# Recognition of a DUF1871 protein by a minibinder

The target was a DUF1871 domain-containing protein from Bacillales, possibly a single domain of it, and the binder was a miniprotein of 66 residues.

Target sequence: MNTTNQIVTRVINDWDPIGLLAGGAPENEYDIEINEIVEKCIMCENETDLARQIYKVFYEKMGIKLNQLTCLKHAFNIIEQTDE

Starting binder sequence: SEKEFEEMTAEEMEAEIKEFISSNPRLRKEAKDPEAELKVIKKIMLAMAEIFGVNTPAMREFLAKQ

A model of the two together, with the target as the first chain:
């Protein structure tokens, strides 16, 4: 059984939304954003709410405006894995 | 660089949403035929509007054609 933190970490790092890991940053580079998403994911009941939190966390912490459909796509991936 | 969803044409939005549907097993099952796929596309567009408060001409154009 994977924890919510493990699932979110895998999805975010595989996505590498601004290319920091590909550019040589360590695997824990996104951990601040991941931890906040995980905390908010506890209160999310659907992919729409989670997608908003992913977008908001990256915007607020990194100043990056992610593609909104991509945020929804990864929210589906996270919830799909947590429901397995 | 990936353009923001609200900057897309209706055709680009539809293509991106279809790609999303095909990549997600649950959505793929829900979109089992063209009529069901259309309902899923509409549901996703309405969710995008709700999530981000966006009501672009492209979104209205796509929804009006349905």
């Amino acid at each position: 059984m994977n924890t919510t933190n493990q699932i979110v970490t895998r999805v975010i790092n595989d996505w590498d939304p601004i290319g920091l890991l590909a550019g040589g940053a360590p695997e824990n580079e996104y951990d601040i954003e991941i931890n906040e998403i995980v905390e908010k994911c506890i209160m999310c009941e659907n992919e729409t709410d989670l997608a908003r939190q992913i977008y908001k966390v990256f915007y607020e912490k990194m100043g990056i405006k992610l593609n909104q459909l991509t945020c929804l796509k990864h929210a589906f991936n996270i919830i799909e894995q947590t429901d397995e | 660089s990936e353009k923001e969803f609200e900057e897309m044409t209706a055709e680009e939005m539809e293509a991106e949403i279809k790609e999303f549907i095909s990549s997600n097993p649950r959505l793929r099952k829900e979109a089992k035929d063209p009529e069901a796929e259309l309902k899923v596309i509409k549901k996703i567009m309405l969710a995008m509007a709700e999530i981000f408060g966006v009501n672009t001409p492209a979104m209205r154009e796509f929804l009006a054609k349905q």

The site was largely helical. Target residues Leu69, Leu72 and Phe76 formed a hydrophobic strip bordered by Lys73 and Asn77. At one end lay the acidic Glu80, Asp83 and Glu84, and at the other Asn67, Gln68 and Thr70. A neighbouring target helix supplied Thr48, Ala51, Arg52 and Tyr55.

The starting binder covered the strip with Ile17 and Phe20 from helix 1, Leu27 from helix 2 and Met48 from helix 3. Its Ile51 and Phe52 reached the neighbouring helix, while its N-terminal loop formed hydrogen bonds around target Asn67.

All structures and binding effects described here were predicted by a model, and none is an experimental finding. Each design was made from, and compared with, the best one so far, called the working design.

## P25K

The P25K variant was predicted to bind more avidly than the starting binder. Pro25, in binder helix 2, had rested against target Glu80. In the variant, Lys25 and its neighbour Arg26 both made backbone hydrogen bonds to Glu80. Arg26 also met target Asp83, and binder Asn24 gained a hydrogen bond to target Asn77. Proline lacks a backbone NH, so its replacement probably let the start of the helix engage the carboxylate. This variant became the working design.

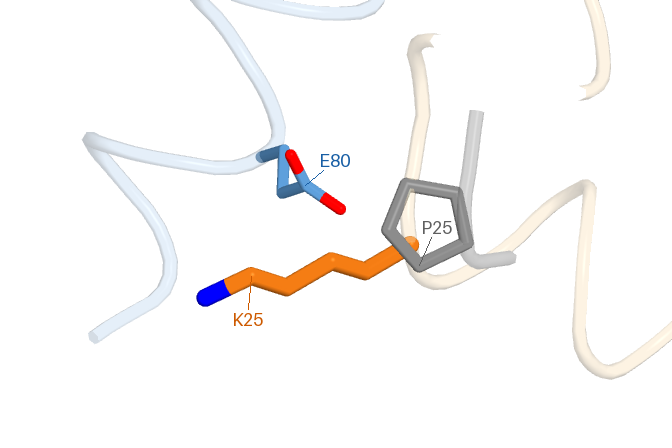
P25K beside target Glu80, with the old side chain in gray, the new one in orange and target residues in blue. Each close-up shows one of several predicted models, with close polar atoms joined by dashes; the text follows the consensus of the predictions, so the two can differ.

## E19S

Given E19S, the model expected essentially unaltered binding. Glu19, in binder helix 1, had no stable contact with the target, whereas Ser19 hydrogen-bonded to target Lys73. Packing was gained elsewhere, but binder Phe20 lost target Leu69, and binder Met48 lost target Gln68 and Leu72. The gains and losses may have cancelled, and the substitution was not kept.

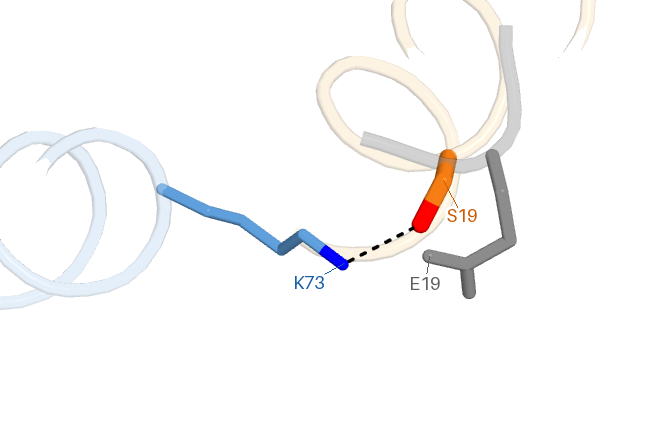
E19S beside target Lys73.

## K3A/F20D

Predicted affinity fell sharply following K3A/F20D. Binder Lys3 had made a backbone hydrogen bond to target Asn67, and binder Phe20 had lain against target Leu69, Leu72, Lys73 and Phe76. The variant could not be placed reliably. A carboxylate facing the hydrophobic strip seemed the likelier cause, since alanine retains the backbone groups, but this design did not separate the two substitutions.

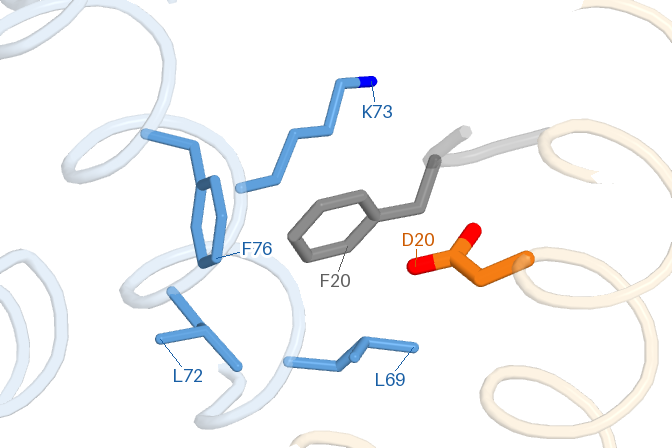
F20D laid onto the working design's pose, with target Leu69, Leu72, Lys73 and Phe76.

## N24T

The computed verdict on N24T was reduced binding. Asn24, in the loop between binder helices 1 and 2, had hydrogen-bonded to target Asn77; threonine leaned on target Phe76 instead. Binder Arg26 traded its salt bridge with target Asp83 for one with Glu47, and binder Met48 lost target Leu72. The short, branched side chain apparently could not stand in for the amide.

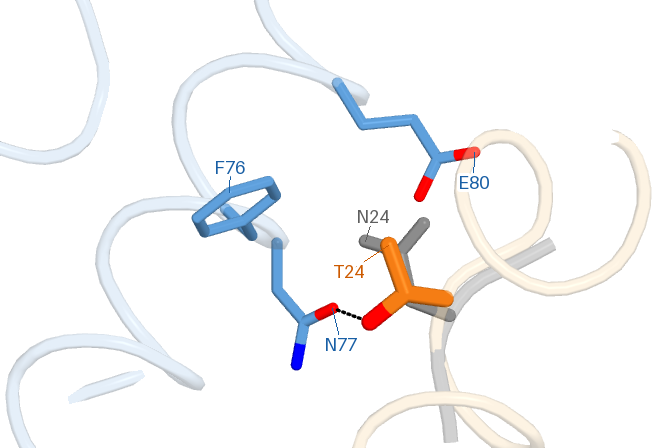
N24T with target Phe76, Asn77 and Glu80.

## F5N/N24Y

The F5N/N24Y variant was expected to bind far less avidly than the working design. Phe5, in the binder's N-terminal loop, had covered target Leu69, while binder Asn24 had bonded to target Asn77. No dependable complex emerged. Either the loss of a hydrophobic ring at position 5 or the added bulk at position 24 could have been responsible.

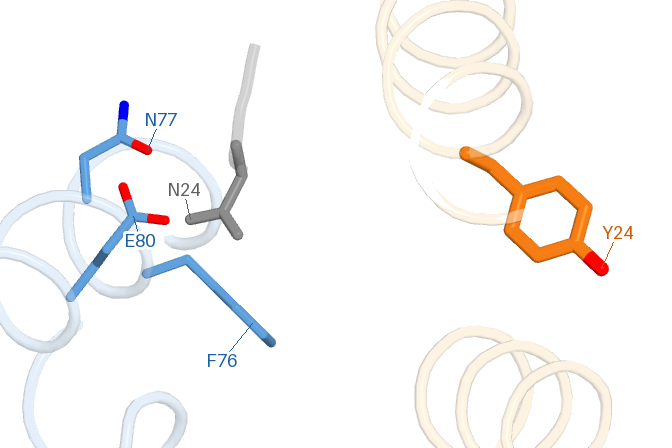
N24Y from F5N/N24Y, laid onto the working design's pose, with target Phe76, Asn77 and Glu80.

## F20Q

With F20Q, the model anticipated greatly diminished binding. The substitution removed the binder ring that had spanned target Leu69, Leu72, Lys73 and Phe76, and the binding geometry became uncertain. Glutamine is neutral, so an added charge was not needed for a large penalty here. Exchanging a broad nonpolar surface for a flexible amide appeared to suffice.

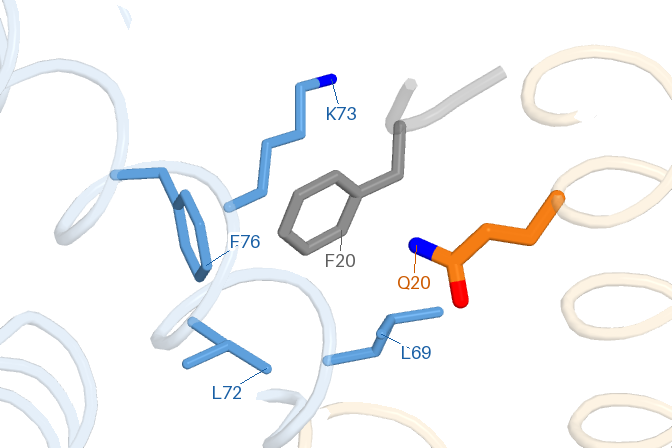
F20Q superimposed on the working design's pose, with target Leu69, Leu72, Lys73 and Phe76.

## I44V

Modelled affinity decreased following I44V. Ile44, in binder helix 3, had only grazed target Leu69 and Leu72, and valine made no lasting contact. Binder Met48, one turn away, lost target Gln68 and Leu72, and gains that included a salt bridge from binder Glu16 to target Lys73 did not compensate. The extra carbon of isoleucine may have supported the packing around Met48.

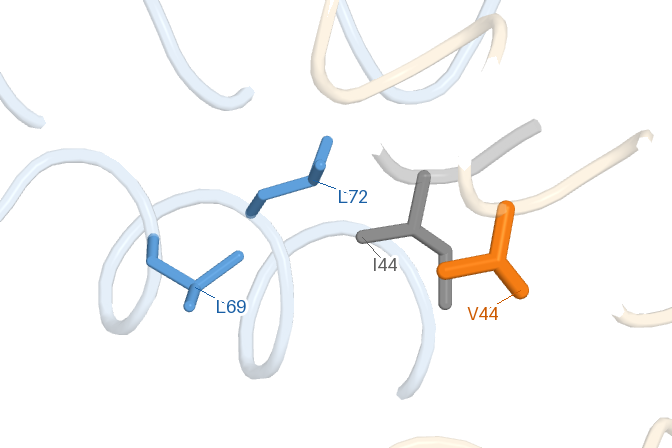
I44V with target Leu69 and Leu72.

## F20Y

For F20Y, the model's verdict was greatly reduced binding. Tyrosine preserved the ring that binder Phe20 had pressed against the target's hydrophobic strip, yet no trustworthy arrangement of the complex was found. The added hydroxyl may have lacked room or a hydrogen-bonding partner there, which suggested that the position needed a nonpolar fit and that aromaticity alone was insufficient.

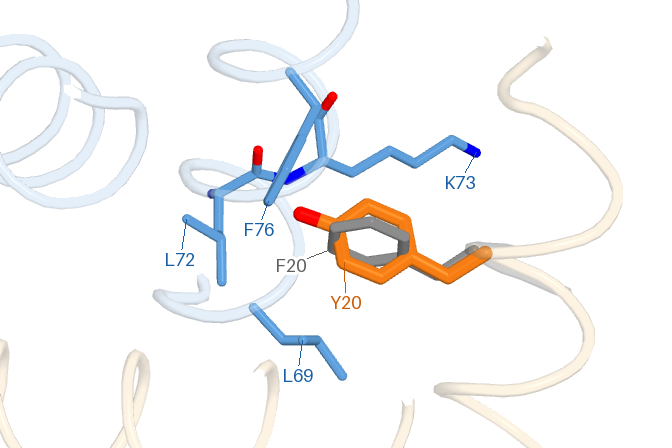
F20Y among target Leu69, Leu72, Lys73 and Phe76.

## R26P

The R26P variant was predicted to bind much less avidly than the working design. Arg26, in binder helix 2, had made a backbone hydrogen bond to target Glu80 and had both packed and ion-paired with target Asp83. The variant's placement was unresolved. Proline offers neither a backbone NH nor a positive charge, so it probably forfeited both polar interactions.

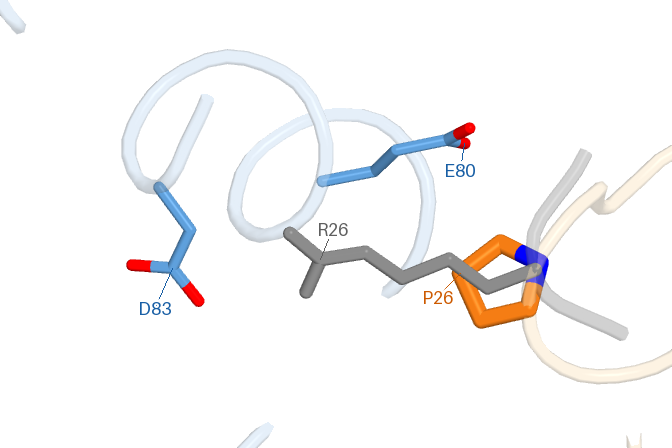
R26P with target Glu80 and Asp83.

## F20Q/R26I

Given F20Q/R26I, the model expected diminished binding. In place of the broad packing of binder Phe20, Gln20 hydrogen-bonded to the backbone of target Leu69 and touched Lys73. Binder Ile26 lay against target Glu80 without arginine's salt bridge to Asp83, and binder Asn24 lost its bond to target Asn77. The penalty was milder than for F20Q alone, for reasons the contacts did not make clear.

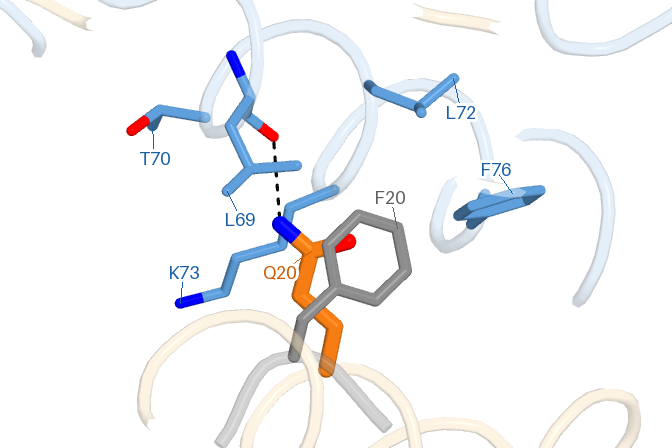
F20Q from F20Q/R26I, with target Leu69, Thr70, Leu72, Lys73 and Phe76.

## N24V/F52W

Computed affinity declined following N24V/F52W. Binder Val24 met target Phe76 in place of the hydrogen bond to Asn77. In binder helix 3, Trp52 kept phenylalanine's contact with target Gln68 but exchanged Tyr55 for Ala51. The binder shifted on the site, and its Lys25 and Arg26 lost their backbone bonds to target Glu80. That loss may have explained the decline, although this design alone could not assign it to either substitution.

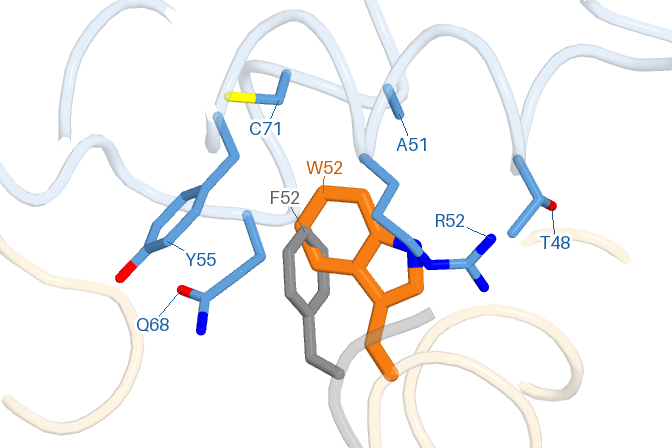
F52W with target Thr48, Ala51, Arg52, Tyr55, Gln68 and Cys71.

## N24V

The prediction for N24V alone was severely reduced binding. A valine side chain could not reproduce the hydrogen bond from binder Asn24 to target Asn77, and the model settled on no convincing complex. By comparison, Trp52 appeared to have softened the effect of valine in the preceding design, though this did not establish any benefit of tryptophan alongside Asn24.

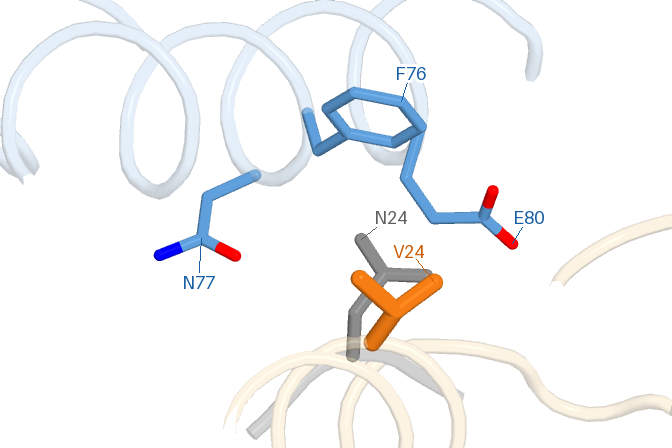
N24V with target Phe76, Asn77 and Glu80.

## N24S

The N24S variant was expected to bind less avidly than the working design. Binder Ser24 hydrogen-bonded to target Glu80 instead of Asn77. Binder Lys25 and Arg26 gained salt bridges to target Glu84 and Glu47, respectively, but Arg26 left target Asp83 and binder Met48 left target Leu72. As with threonine, a small hydroxyl side chain seemed to permit docking without preserving the arrangement that asparagine supported.

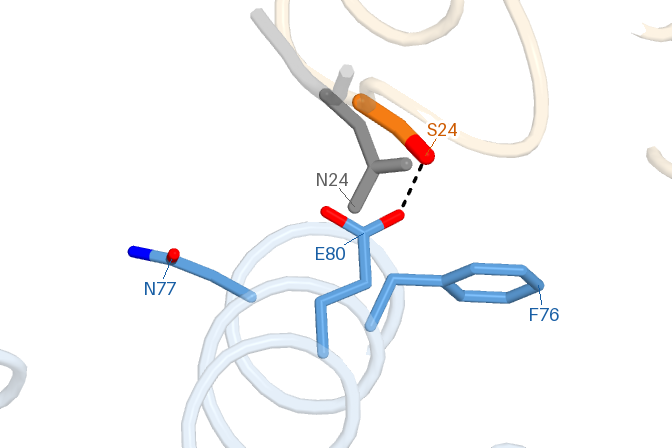
N24S with target Phe76, Asn77 and Glu80.

## S23N

With S23N, the model anticipated about the same binding. Ser23, at the end of binder helix 1, had only brushed target Lys73 and Asn77, and asparagine found no steady partner. Neither side chain appeared to contribute much, and the working design retained serine.

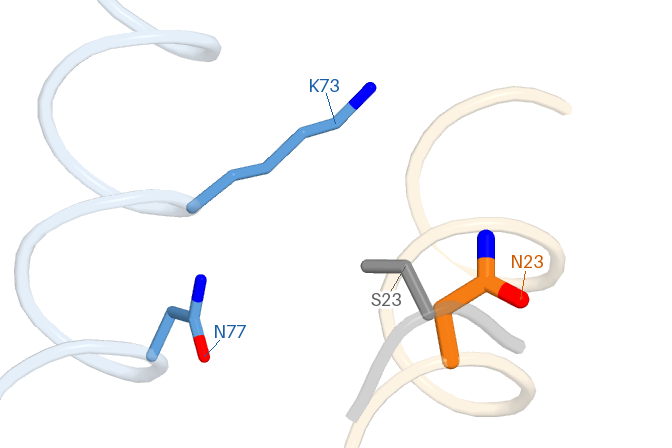
S23N with target Lys73 and Asn77.

## F20E

Predicted affinity dropped steeply following F20E. The packing of binder Phe20 along the hydrophobic strip gave way to a complex that could not be modelled with confidence. Although target Lys73 offered a nearby positive charge, any attraction was probably outweighed by the lost ring and the cost of burying a carboxylate.

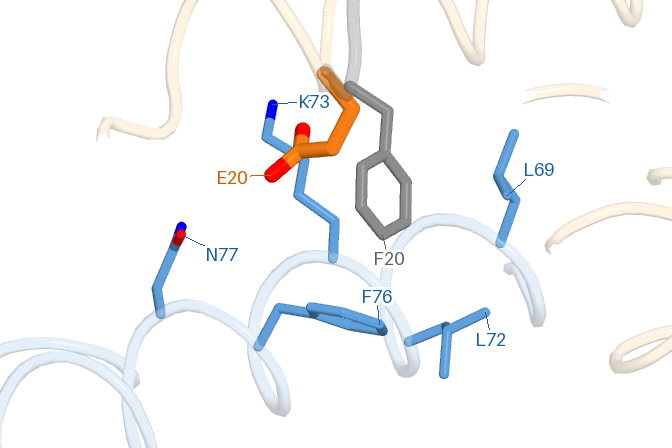
F20E laid onto the working design's pose, with target Leu69, Leu72, Lys73, Phe76 and Asn77.

## N24Y

The computed verdict on N24Y was greatly reduced binding. The binder amide that had bonded to target Asn77 was gone, and no reliable docking remained, perhaps because the ring crowded the loop against the target helix. This substitution was thus sufficient for a loss like that of F5N/N24Y, leaving the effect of F5N unknown.

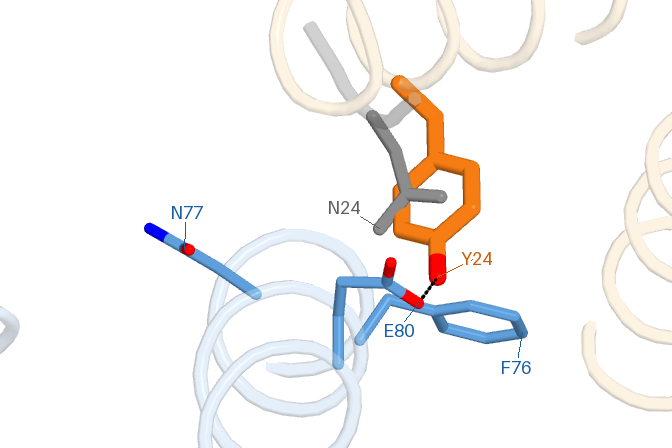
N24Y with target Phe76, Asn77 and Glu80.

## E16Q

The E16Q variant was predicted to bind more avidly than the working design. Position 16, in binder helix 1, made only glancing contact with target Leu69 both before and after, while binder Arg26 gained packing against target Glu80. These contacts did not readily explain the improvement. E16Q joined P25K in the working design.

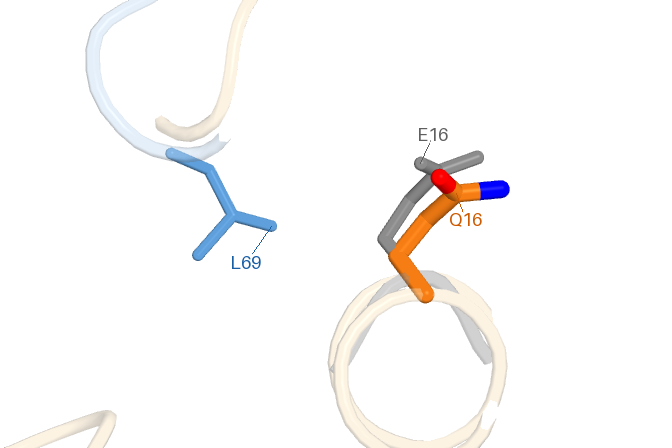
E16Q beside target Leu69.

## K39E/I51V

Given K39E/I51V, the model expected greatly improved binding. Both positions lay in binder helix 3, and neither Lys39 nor Glu39 made a persistent target contact. Binder Ile51 had touched target Thr48, Arg52 and Leu72; Val51 kept the first two and met target Ala51 instead of Leu72. The smaller side chain may have fitted that helix more closely, while the charge reversal may have acted at a distance or within the binder. Neither substitution was tested alone, and both were carried forward.

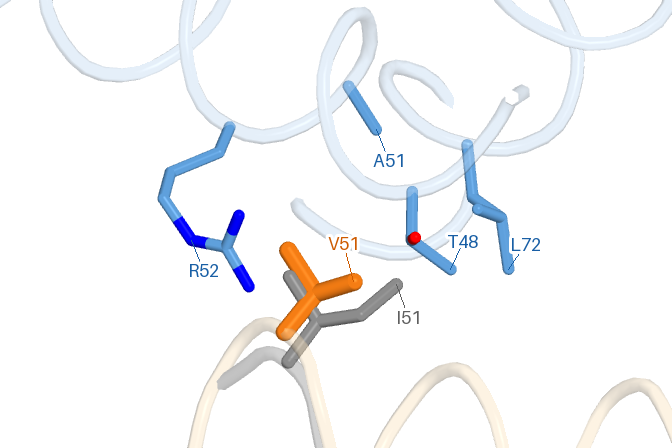
I51V with target Thr48, Ala51, Arg52 and Leu72.

## E16Q/P25K/K39E/I51V and the preferences of the site

The best design overall carried E16Q/P25K/K39E/I51V and was predicted to bind far better than the starting binder, with a confidently modelled interface.

Final binder sequence: SEKEFEEMTAEEMEAQIKEFISSNKRLRKEAKDPEAELEVIKKIMLAMAEVFGVNTPAMREFLAKQ

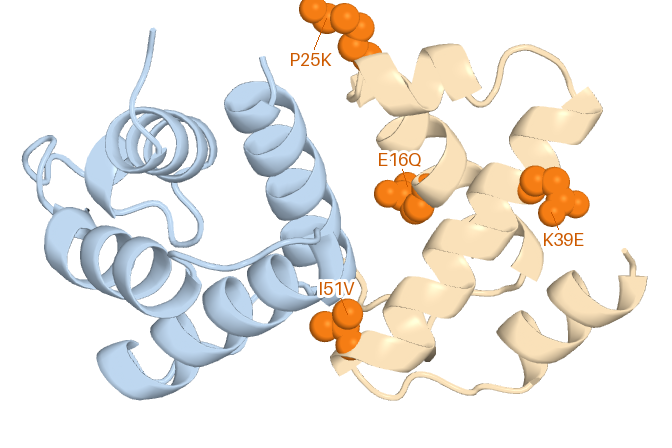
The final complex, with the target in pale blue, the binder in pale orange and the side chains that differ from the start as orange spheres.

The predictions favored nonpolar cover for target Leu69, Leu72 and Phe76, centred on binder Phe20 and completed by Phe5, Leu27, Ala47 and Met48. Isoleucine was preferred to valine at nearby binder position 44. On one flank, binder Glu50, Val51 and Phe52 met the target helix bearing Thr48 to Tyr55, and on another, binder Glu2 and Lys3 engaged target Asn67 and Thr70. Val51 was favored in combination with Glu39, as was glutamine at the peripheral binder position 16.

At the acidic end of the site, the predictions favored asparagine at binder position 24, hydrogen-bonded to target Asn77 and the backbone of Phe76, followed by basic residues with free backbone NH groups. Binder Lys25 and Arg26 both bonded to target Glu80 through the backbone and formed salt bridges with Glu84 and Asp83, respectively. The binder choices to avoid, according to the model, were proline at position 25 or 26, serine, threonine and especially valine or tyrosine at position 24, and polar or acidic groups at position 20, even the single hydroxyl of tyrosine.